The target was a bacterial transcriptional regulator of the Rrf2 family, or possibly one domain of it. The site was formed by helices and adjoining loops, with a mix of nonpolar and charged side chains.

Target sequence: MFTKSCDYGILATFYIANNSNEKKYVGLKEIADATSIPPHFLSKVLSILVKNKILSSTKGLNGGFKLKRNATKINMLDIIKAIDGTDIFDNCLLGLKECSDENPCLIHDHYKIIKEDFINLLSKETLQVLIEHLKNRENKN

Starting binder, 63 residues: GRRRRSMRRLRRRLRRAAAFLRRLARVLIRFLENNGGDSPEAAERLLKRIYRFIRRLQDIINQ

Folding the sequences together gives this model.
Amino acid sequence: MFTKSCDYGILATFYIANNSNEKKYVGLKEIADATSIPPHFLSKVLSILVKNKILSSTKGLNGGFKLKRNATKINMLDIIKAIDGTDIFDNCLLGLKECSDENPCLIHDHYKIIKEDFINLLSKETLQVLIEHLKNRENKN
Amino acid sequence: GRRRRSMRRLRRRLRRAAAFLRRLARVLIRFLENNGGDSPEAAERLLKRIYRFIRRLQDIINQ
Repeated sequence: MFTKSCDYGILATFYIANNSNEKKYVGLKEIADATSIPPHFLSKVLSILVKNKILSSTKGLNGGFKLKRNATKINMLDIIKAIDGTDIFDNCLLGLKECSDENPCLIHDHYKIIKEDFINLLSKETLQVLIEHLKNRENKN
Repeated sequence: GRRRRSMRRLRRRLRRAAAFLRRLARVLIRFLENNGGDSPEAAERLLKRIYRFIRRLQDIINQ
């Protein structure tokens, strides 16, 4: 179960996107301090995001993390799938292997509606849109 | 008996389903918080639908 890892992944990616650019990486300590994520847990989550090509990293004194792709090309669903895996929505909610559109369990059709709405909503919300939304709220204050 | 074991397995599966749905709800809540507190109407409707489904599962579990 990666619910906590998912929350940390979203928060950390959001911070990195706001505080890195083509020439600037954000270090682990800076991310941990800003997000209040325990550093050992943060390091694990960031490693997963690098492995899944959401972030890139470099070592050394000026090393750290930045986005691997443009913020317009990363959505919330990408982050969730990277941390929790690609199959989290494909499995029957009751764990029945024979469950399918052709052979539905008692809750299959209701869950399918929820799953499709969830996937659709989160696939439309890019990291760039979320960054711009937060910047607009900060300017209003 | 056999029927009692079958009901225990069903209840366990329904509890796991409810737990997964709560995880989806937490993701949506996080999404809404990161957008500055204003809920996109679609995200709010989906959150309500998820909570209604969780309650339905709990009713079945408690039978």

Every complex described here was modelled, and every binding outcome was predicted from those models rather than measured. The starting binder, two helices joined by a loop, could not be placed reliably on the target. It served as the first running best.

In round 1, glutamate in place of the binder's Asp38 probably left predicted binding just as tight. The change lengthened a loop side chain but kept its negative charge. Neither version had a dependable pose, and the starting design stayed.

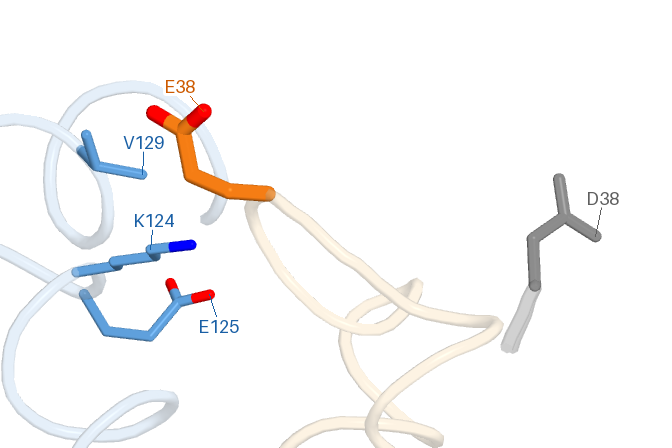
Glutamate in place of Asp38 near target Lys124, Glu125 and Val129, with the old side chain gray, the new one orange and target residues blue. These views use one predicted model apiece and draw its polar contacts as dashes; some don't hold up in repeat predictions, and the text doesn't count them.

Predicted binding after round 2, with glutamine in place of Arg30: unchanged, tentatively. Removing this positive charge from the binder's first helix left its position on the target unresolved, and the change was not kept.

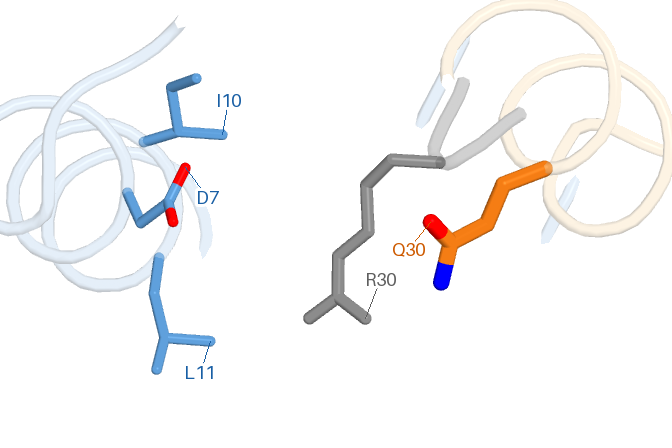
Glutamine in place of Arg30, with target Asp7, Ile10 and Leu11.

The round 3 variant, with leucine in place of Ala42, was predicted to engage the target about as strongly as the running best did. Extra nonpolar bulk in the second helix brought no settled pose, so alanine stayed.

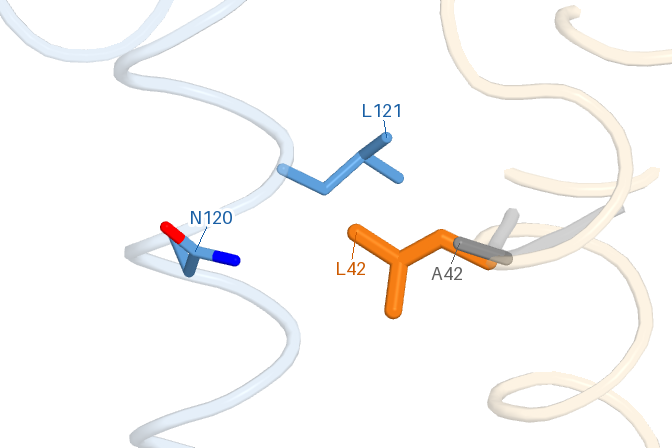
Leucine in place of Ala42, with target Asn120 and Leu121.

In round 4, tryptophan in place of Phe53 probably left the modelled binder holding the target less tightly, and it was dropped. The larger ring may have fitted poorly on the second helix, but there were no trustworthy contacts to confirm this.

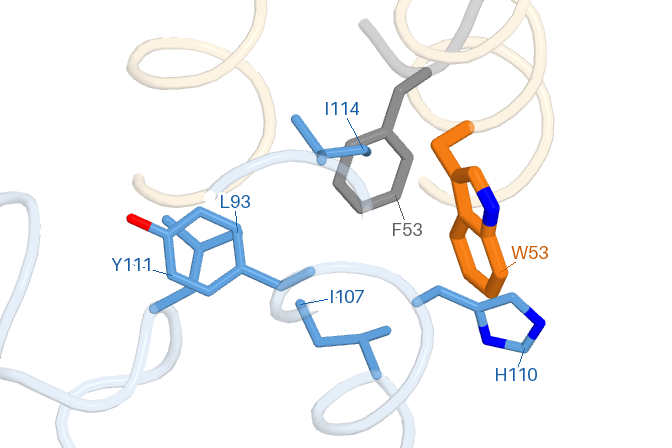
Tryptophan in place of Phe53, with target Leu93, Ile107, His110, Tyr111 and Ile114.

Round 5 put phenylalanine in place of Leu28, valine in place of Phe31 and phenylalanine in place of Leu57. Predicted binding: reduced, tentatively. The set reshaped nonpolar side chains on both helices and was discarded. With the pose still uncertain, no single change could be blamed.

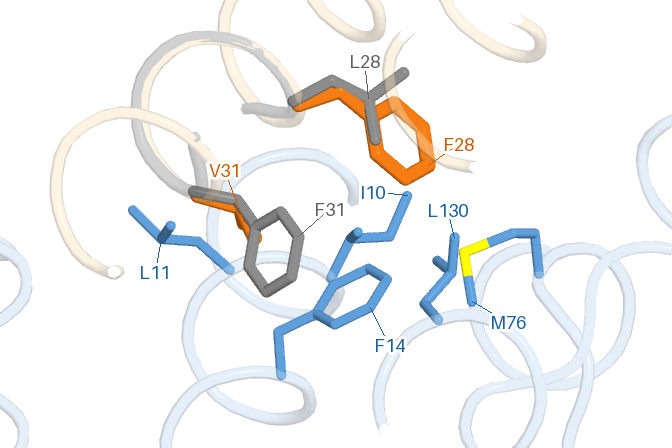
Phenylalanine in place of Leu28 and valine in place of Phe31, with target Ile10, Leu11, Phe14, Met76 and Leu130.

The round 6 variant, with tyrosine in place of Arg26, tryptophan in place of Asn34 and lysine in place of Leu46, was predicted to engage the target less strongly than the running best did. It added aromatic rings to the first helix and a charge to the second. No reliable interface emerged to explain the loss, and none was kept.

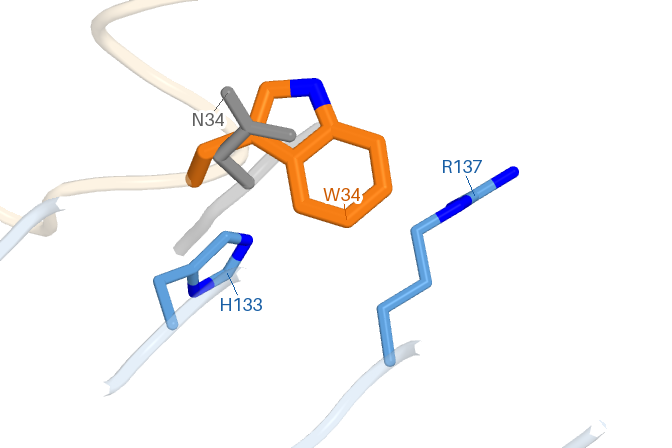
Tryptophan in place of Asn34, with target His133 and Arg137.

In round 7, lysine in place of Leu46, this time alone, probably left predicted binding weaker. That change was therefore unfavorable without the other two, perhaps because it gave up leucine's nonpolar packing. The binder remained unplaced, and leucine stayed.

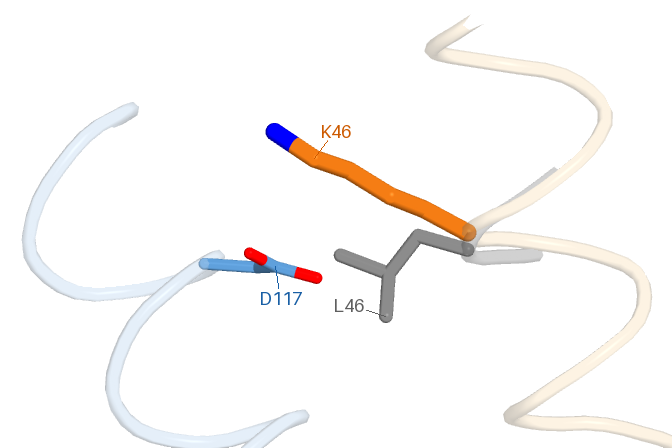
Lysine in place of Leu46, with target Asp117.

Predicted binding after round 8, with histidine in place of Phe53: reduced, tentatively. Like tryptophan, histidine brought a ring nitrogen, so the position may have preferred a pure hydrocarbon side chain. No firm pose supported that reading, and phenylalanine stayed.

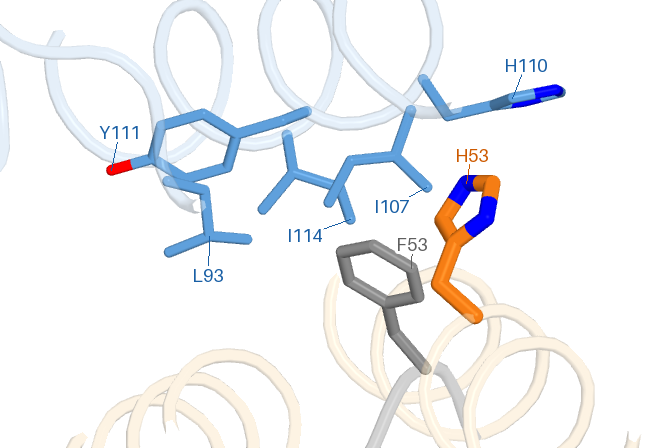
Histidine in place of Phe53, with target Leu93, Ile107, His110, Tyr111 and Ile114.

The round 9 variant, with lysine in place of Arg23, glutamine in place of Ala43 and isoleucine in place of Arg49, was expected to engage the target less strongly than the running best did. Only the last change removed a charge, but without credible contacts the effects could not be separated. The set was dropped.

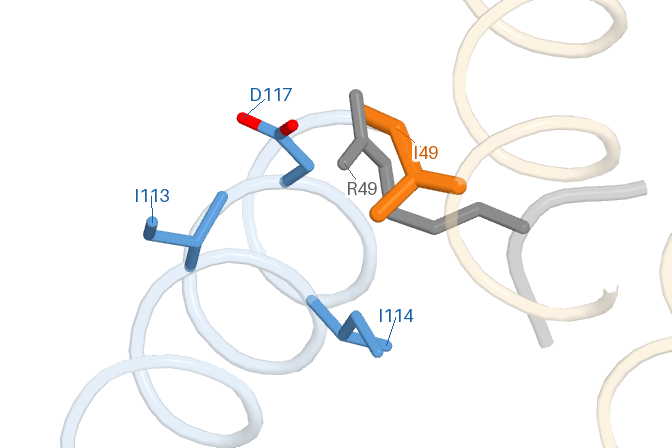
Isoleucine in place of Arg49, with target Ile113, Ile114 and Asp117.

In round 10, tyrosine in place of Leu24, glutamine in place of Gly37 and isoleucine in place of Arg49 probably left the modelled binder holding on less tightly. Isoleucine at 49 had now appeared in two rejected sets, though never alone. The pose again gave no explanation.

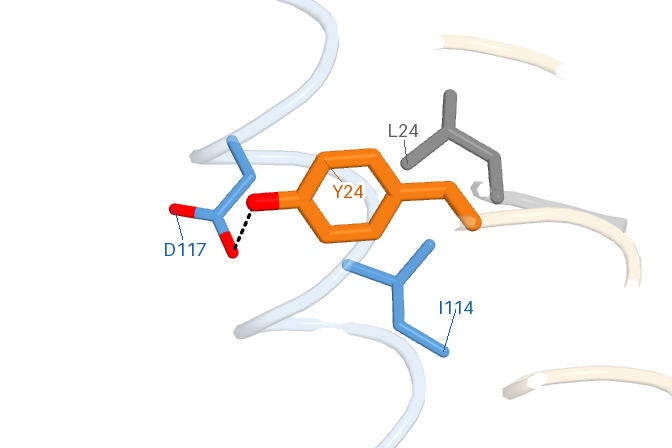
Tyrosine in place of Leu24, with target Ile114 and Asp117.

Predicted binding after round 11, with methionine in place of Leu46: reduced, tentatively. Methionine is nonpolar, but like lysine it is long and unbranched, which suggested that leucine's shape mattered. The docking was too uncertain to check this, and the starting design remained the running best.

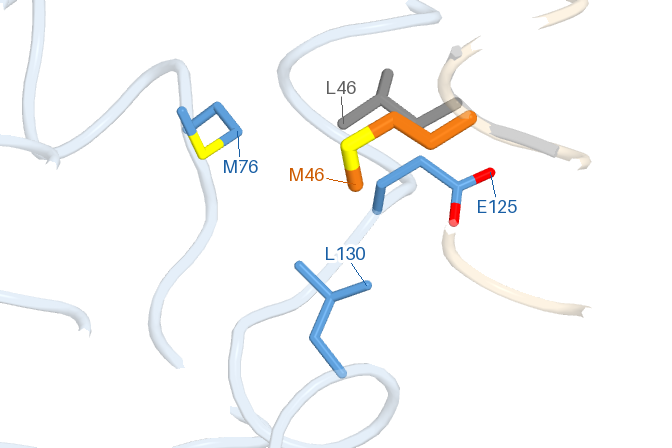
Methionine in place of Leu46, with target Met76, Glu125 and Leu130.

The round 12 variant, with arginine in place of Asp38, was predicted to engage the target more strongly than the running best did, and it took over that role. The binder now had a well-defined pose. Arg38 hydrogen-bonded through its backbone to the target's Glu125 and rested against the target's Val129. Since glutamate here had made no difference, reversing the charge near the acidic Glu125 may have been what helped, although no salt bridge was seen.

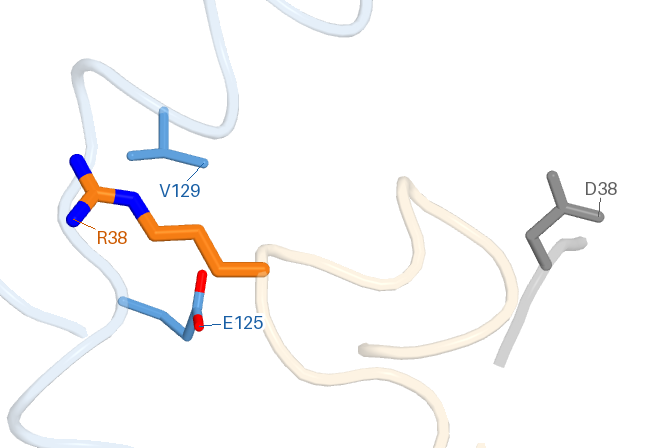
Arginine in place of Asp38, with target Glu125 and Val129.

In round 13, leucine in place of Phe31 probably left the modelled binder holding the target far more tightly, and it was carried forward. Phenylalanine had lain against the target's Glu125, whereas leucine also reached the target's Met76. The smaller side chain may have let the first helix seat better. Binder Phe20 moved from target Phe2 to Ile88, binder Arg23 traded Phe2 for a salt bridge with target Asp84, and binder Arg26 met target Asp7. Binder Asn35 lost its backbone hydrogen bond to target His133.

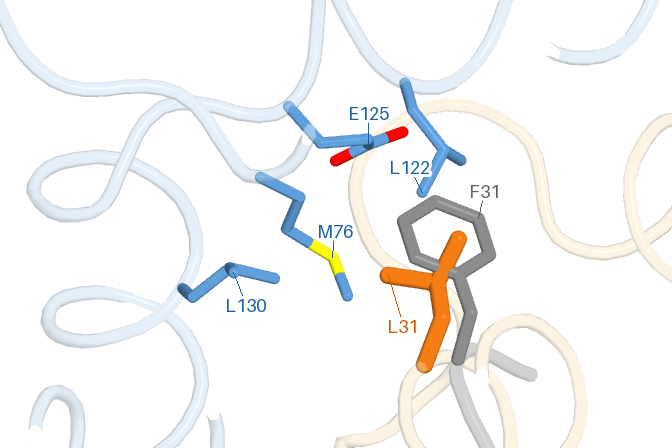
Leucine in place of Phe31, with target Met76, Leu122, Glu125 and Leu130.

Predicted binding after round 14, with phenylalanine in place of Arg56: greatly reduced, tentatively. Arginine had hydrogen-bonded to the target's His110, which the new ring could not do, and phenylalanine only grazed the target's Ile107. Binder Leu57 gained contact with Ile107, but binder Phe20, Arg26 and Val27 lost target Ile88, Asp7 and Ile10, respectively. The disturbance seemed to reach the other helix, and arginine stayed.

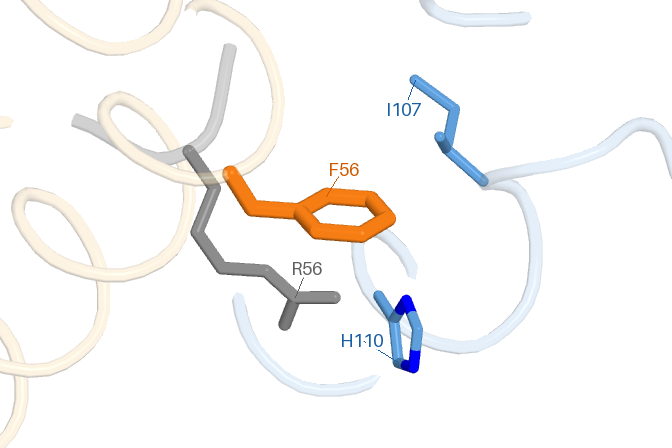
Phenylalanine in place of Arg56, with target Ile107 and His110.

The round 15 variant, with arginine in place of Leu24, was predicted to engage the target far less strongly than the running best did. Leucine had nestled against the target's Phe89 and Phe118, and with arginine the binder could no longer be placed with confidence. Burying a charge among those rings was the likely cost, and the change was rejected.

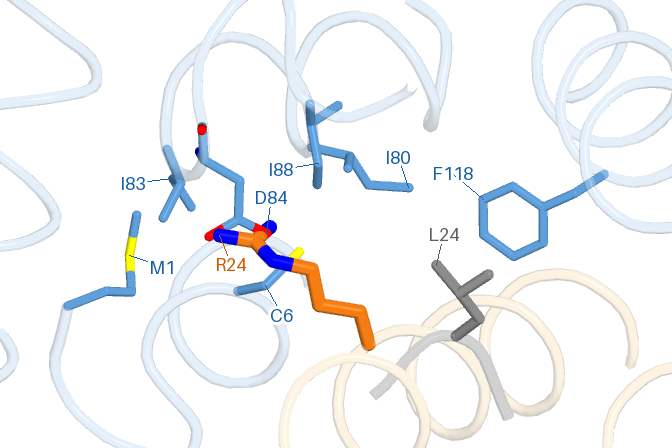
Arginine in place of Leu24, with target Met1, Cys6, Ile80, Ile83, Asp84, Ile88 and Phe118.

In round 16, methionine in place of Leu24, isoleucine in place of Arg30 and leucine in place of Asn34 probably left predicted binding tighter, and all three were carried forward. Met24 kept the target's Phe118 and exchanged its Phe89 for Phe2 and Tyr111. Ile30 lay against target Asp7, giving up arginine's salt bridge to it and the contact with target Leu11. Leu34 kept target Phe14 and moved from target Leu134 to Leu130.

Binder Phe20, Arg23 and Val27 also gained contact with target Phe2. The Arg23 salt bridge to target Asp84 disappeared, as did Leu31's contact with target Met76 and Gly37's backbone bond to target His133. A more continuous nonpolar face may have outweighed these losses, but no one change could take the credit.

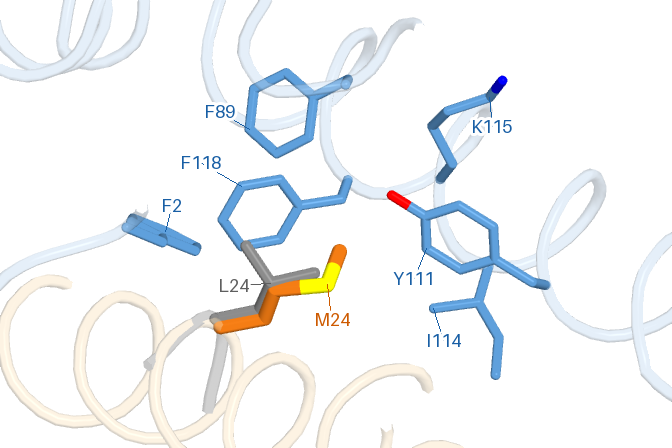
Methionine in place of Leu24, with target Phe2, Phe89, Tyr111, Ile114, Lys115 and Phe118.

Round 17 put glutamine in place of Arg23, isoleucine in place of Val27 and leucine in place of Phe53. Predicted binding: unchanged, tentatively. Gln23 kept the target's Phe2 and the hydrogen bond to its Thr3 backbone, lost its Lys4, and met its Asp7 with a hydrogen bond instead of a salt bridge. Ile27 kept valine's partners except target Leu122. Leu53 touched the same target residues as phenylalanine, consistent with a preference for hydrocarbon there. Binder Leu31 swapped target Leu130 for Met76, and binder Asn35 bonded to target Arg137. The set was not adopted.

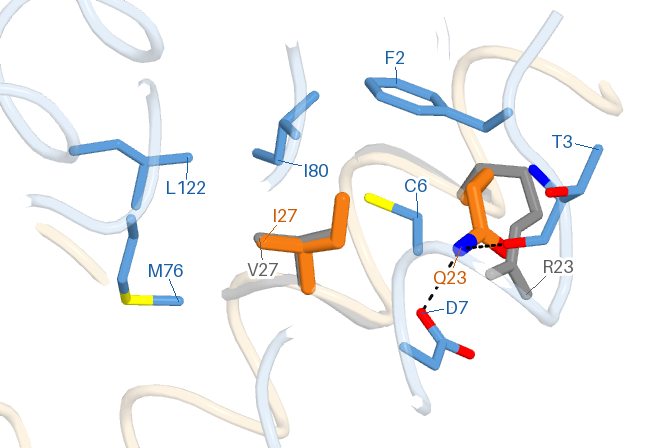
Isoleucine in place of Val27 and glutamine in place of Arg23, with target Phe2, Thr3, Cys6, Asp7, Met76, Ile80 and Leu122.

The round 18 variant, with tyrosine in place of Arg23, was predicted to engage the target about as strongly as the running best did. Tyrosine kept the target's Phe2 but left its Thr3, Lys4 and Asp7, instead touching its Cys6 and hydrogen-bonding to its Asp84. Binder Arg26 took over the Thr3 backbone bond. Binder Ile30 and Leu31 gained target Ile10 and Met76, respectively, while binder Met24 and Val27 lost Phe2. Gains and losses apparently balanced, and arginine stayed.

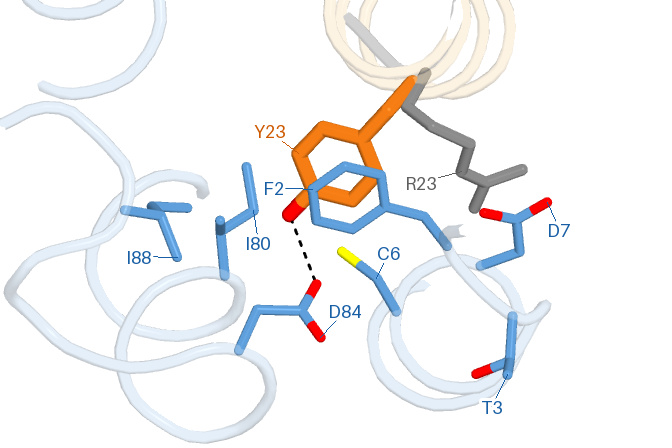
Tyrosine in place of Arg23, with target Phe2, Thr3, Cys6, Asp7, Ile80, Asp84 and Ile88.

In round 19, isoleucine in place of Ser39 probably left predicted binding just as tight. Neither side chain made lasting contact with the target from this loop position, and binder Leu31 lost its contact with target Leu121. Serine stayed.

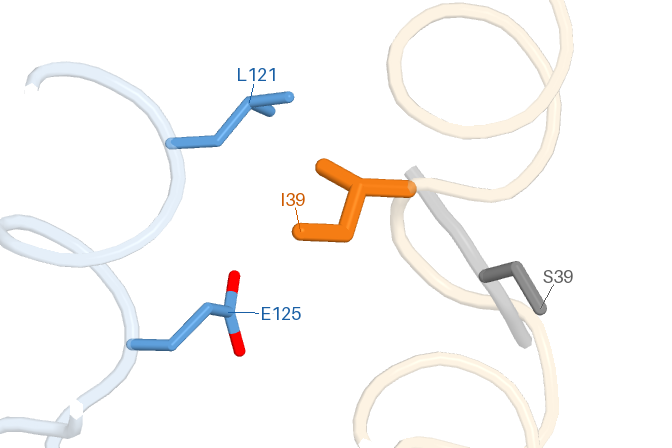
Isoleucine in place of Ser39, with target Leu121 and Glu125.

The best design overall came from round 16 and carried Met24, Ile30, Leu31, Leu34 and Arg38. It had a confidently modelled interface and was predicted to bind far better than the start.

Final binder: GRRRRSMRRLRRRLRRAAAFLRRMARVLIILLELNGGRSPEAAERLLKRIYRFIRRLQDIINQ

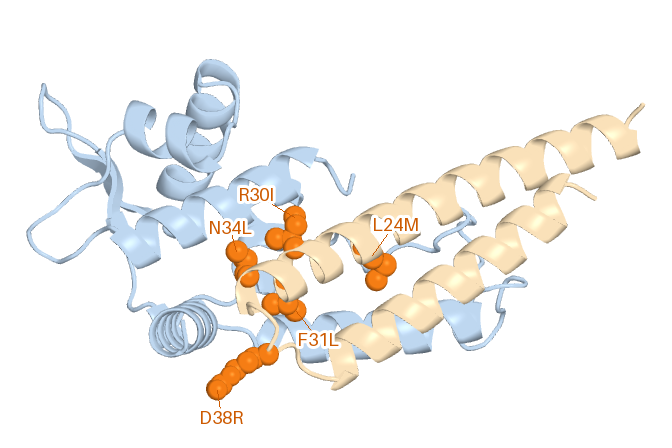
The final complex, with the target pale blue, the binder pale orange and side chains that differ from the start as orange spheres.

The predictions favored a binder with a long nonpolar face on its first helix. Binder Leu14, Ala17 and Leu21 covered the target's loop at Leu93 and Leu94. Phe20, Met24, Val27 and Leu28 met the hydrophobic patch around target Phe2, Ile80, Phe89, Tyr111 and Phe118. Leu31, much preferred to phenylalanine, lay against target Leu121, Glu125 and Leu130, and Leu34 met target Phe14 and Leu130. On the second helix, binder Leu46, Ile50 and Phe53 gathered around target Ile114, with leucine favored at 46 and phenylalanine, or possibly leucine, at 53.

Polar groups bordered this core. Binder Arg13 bonded to the backbone of target Leu94 and Gly95, Arg23 and Arg26 paired with target Asp7, Arg49 paired with target Asp117, and Asn35 bonded to target His133. Position 23 also tolerated tyrosine. Arginine was favored at 38 and 56, although neither made a steady contact in the final model. The predictions argued against a charge at 24, an acid at 38, lysine or methionine at 46, tryptophan or histidine at 53, and phenylalanine at 56.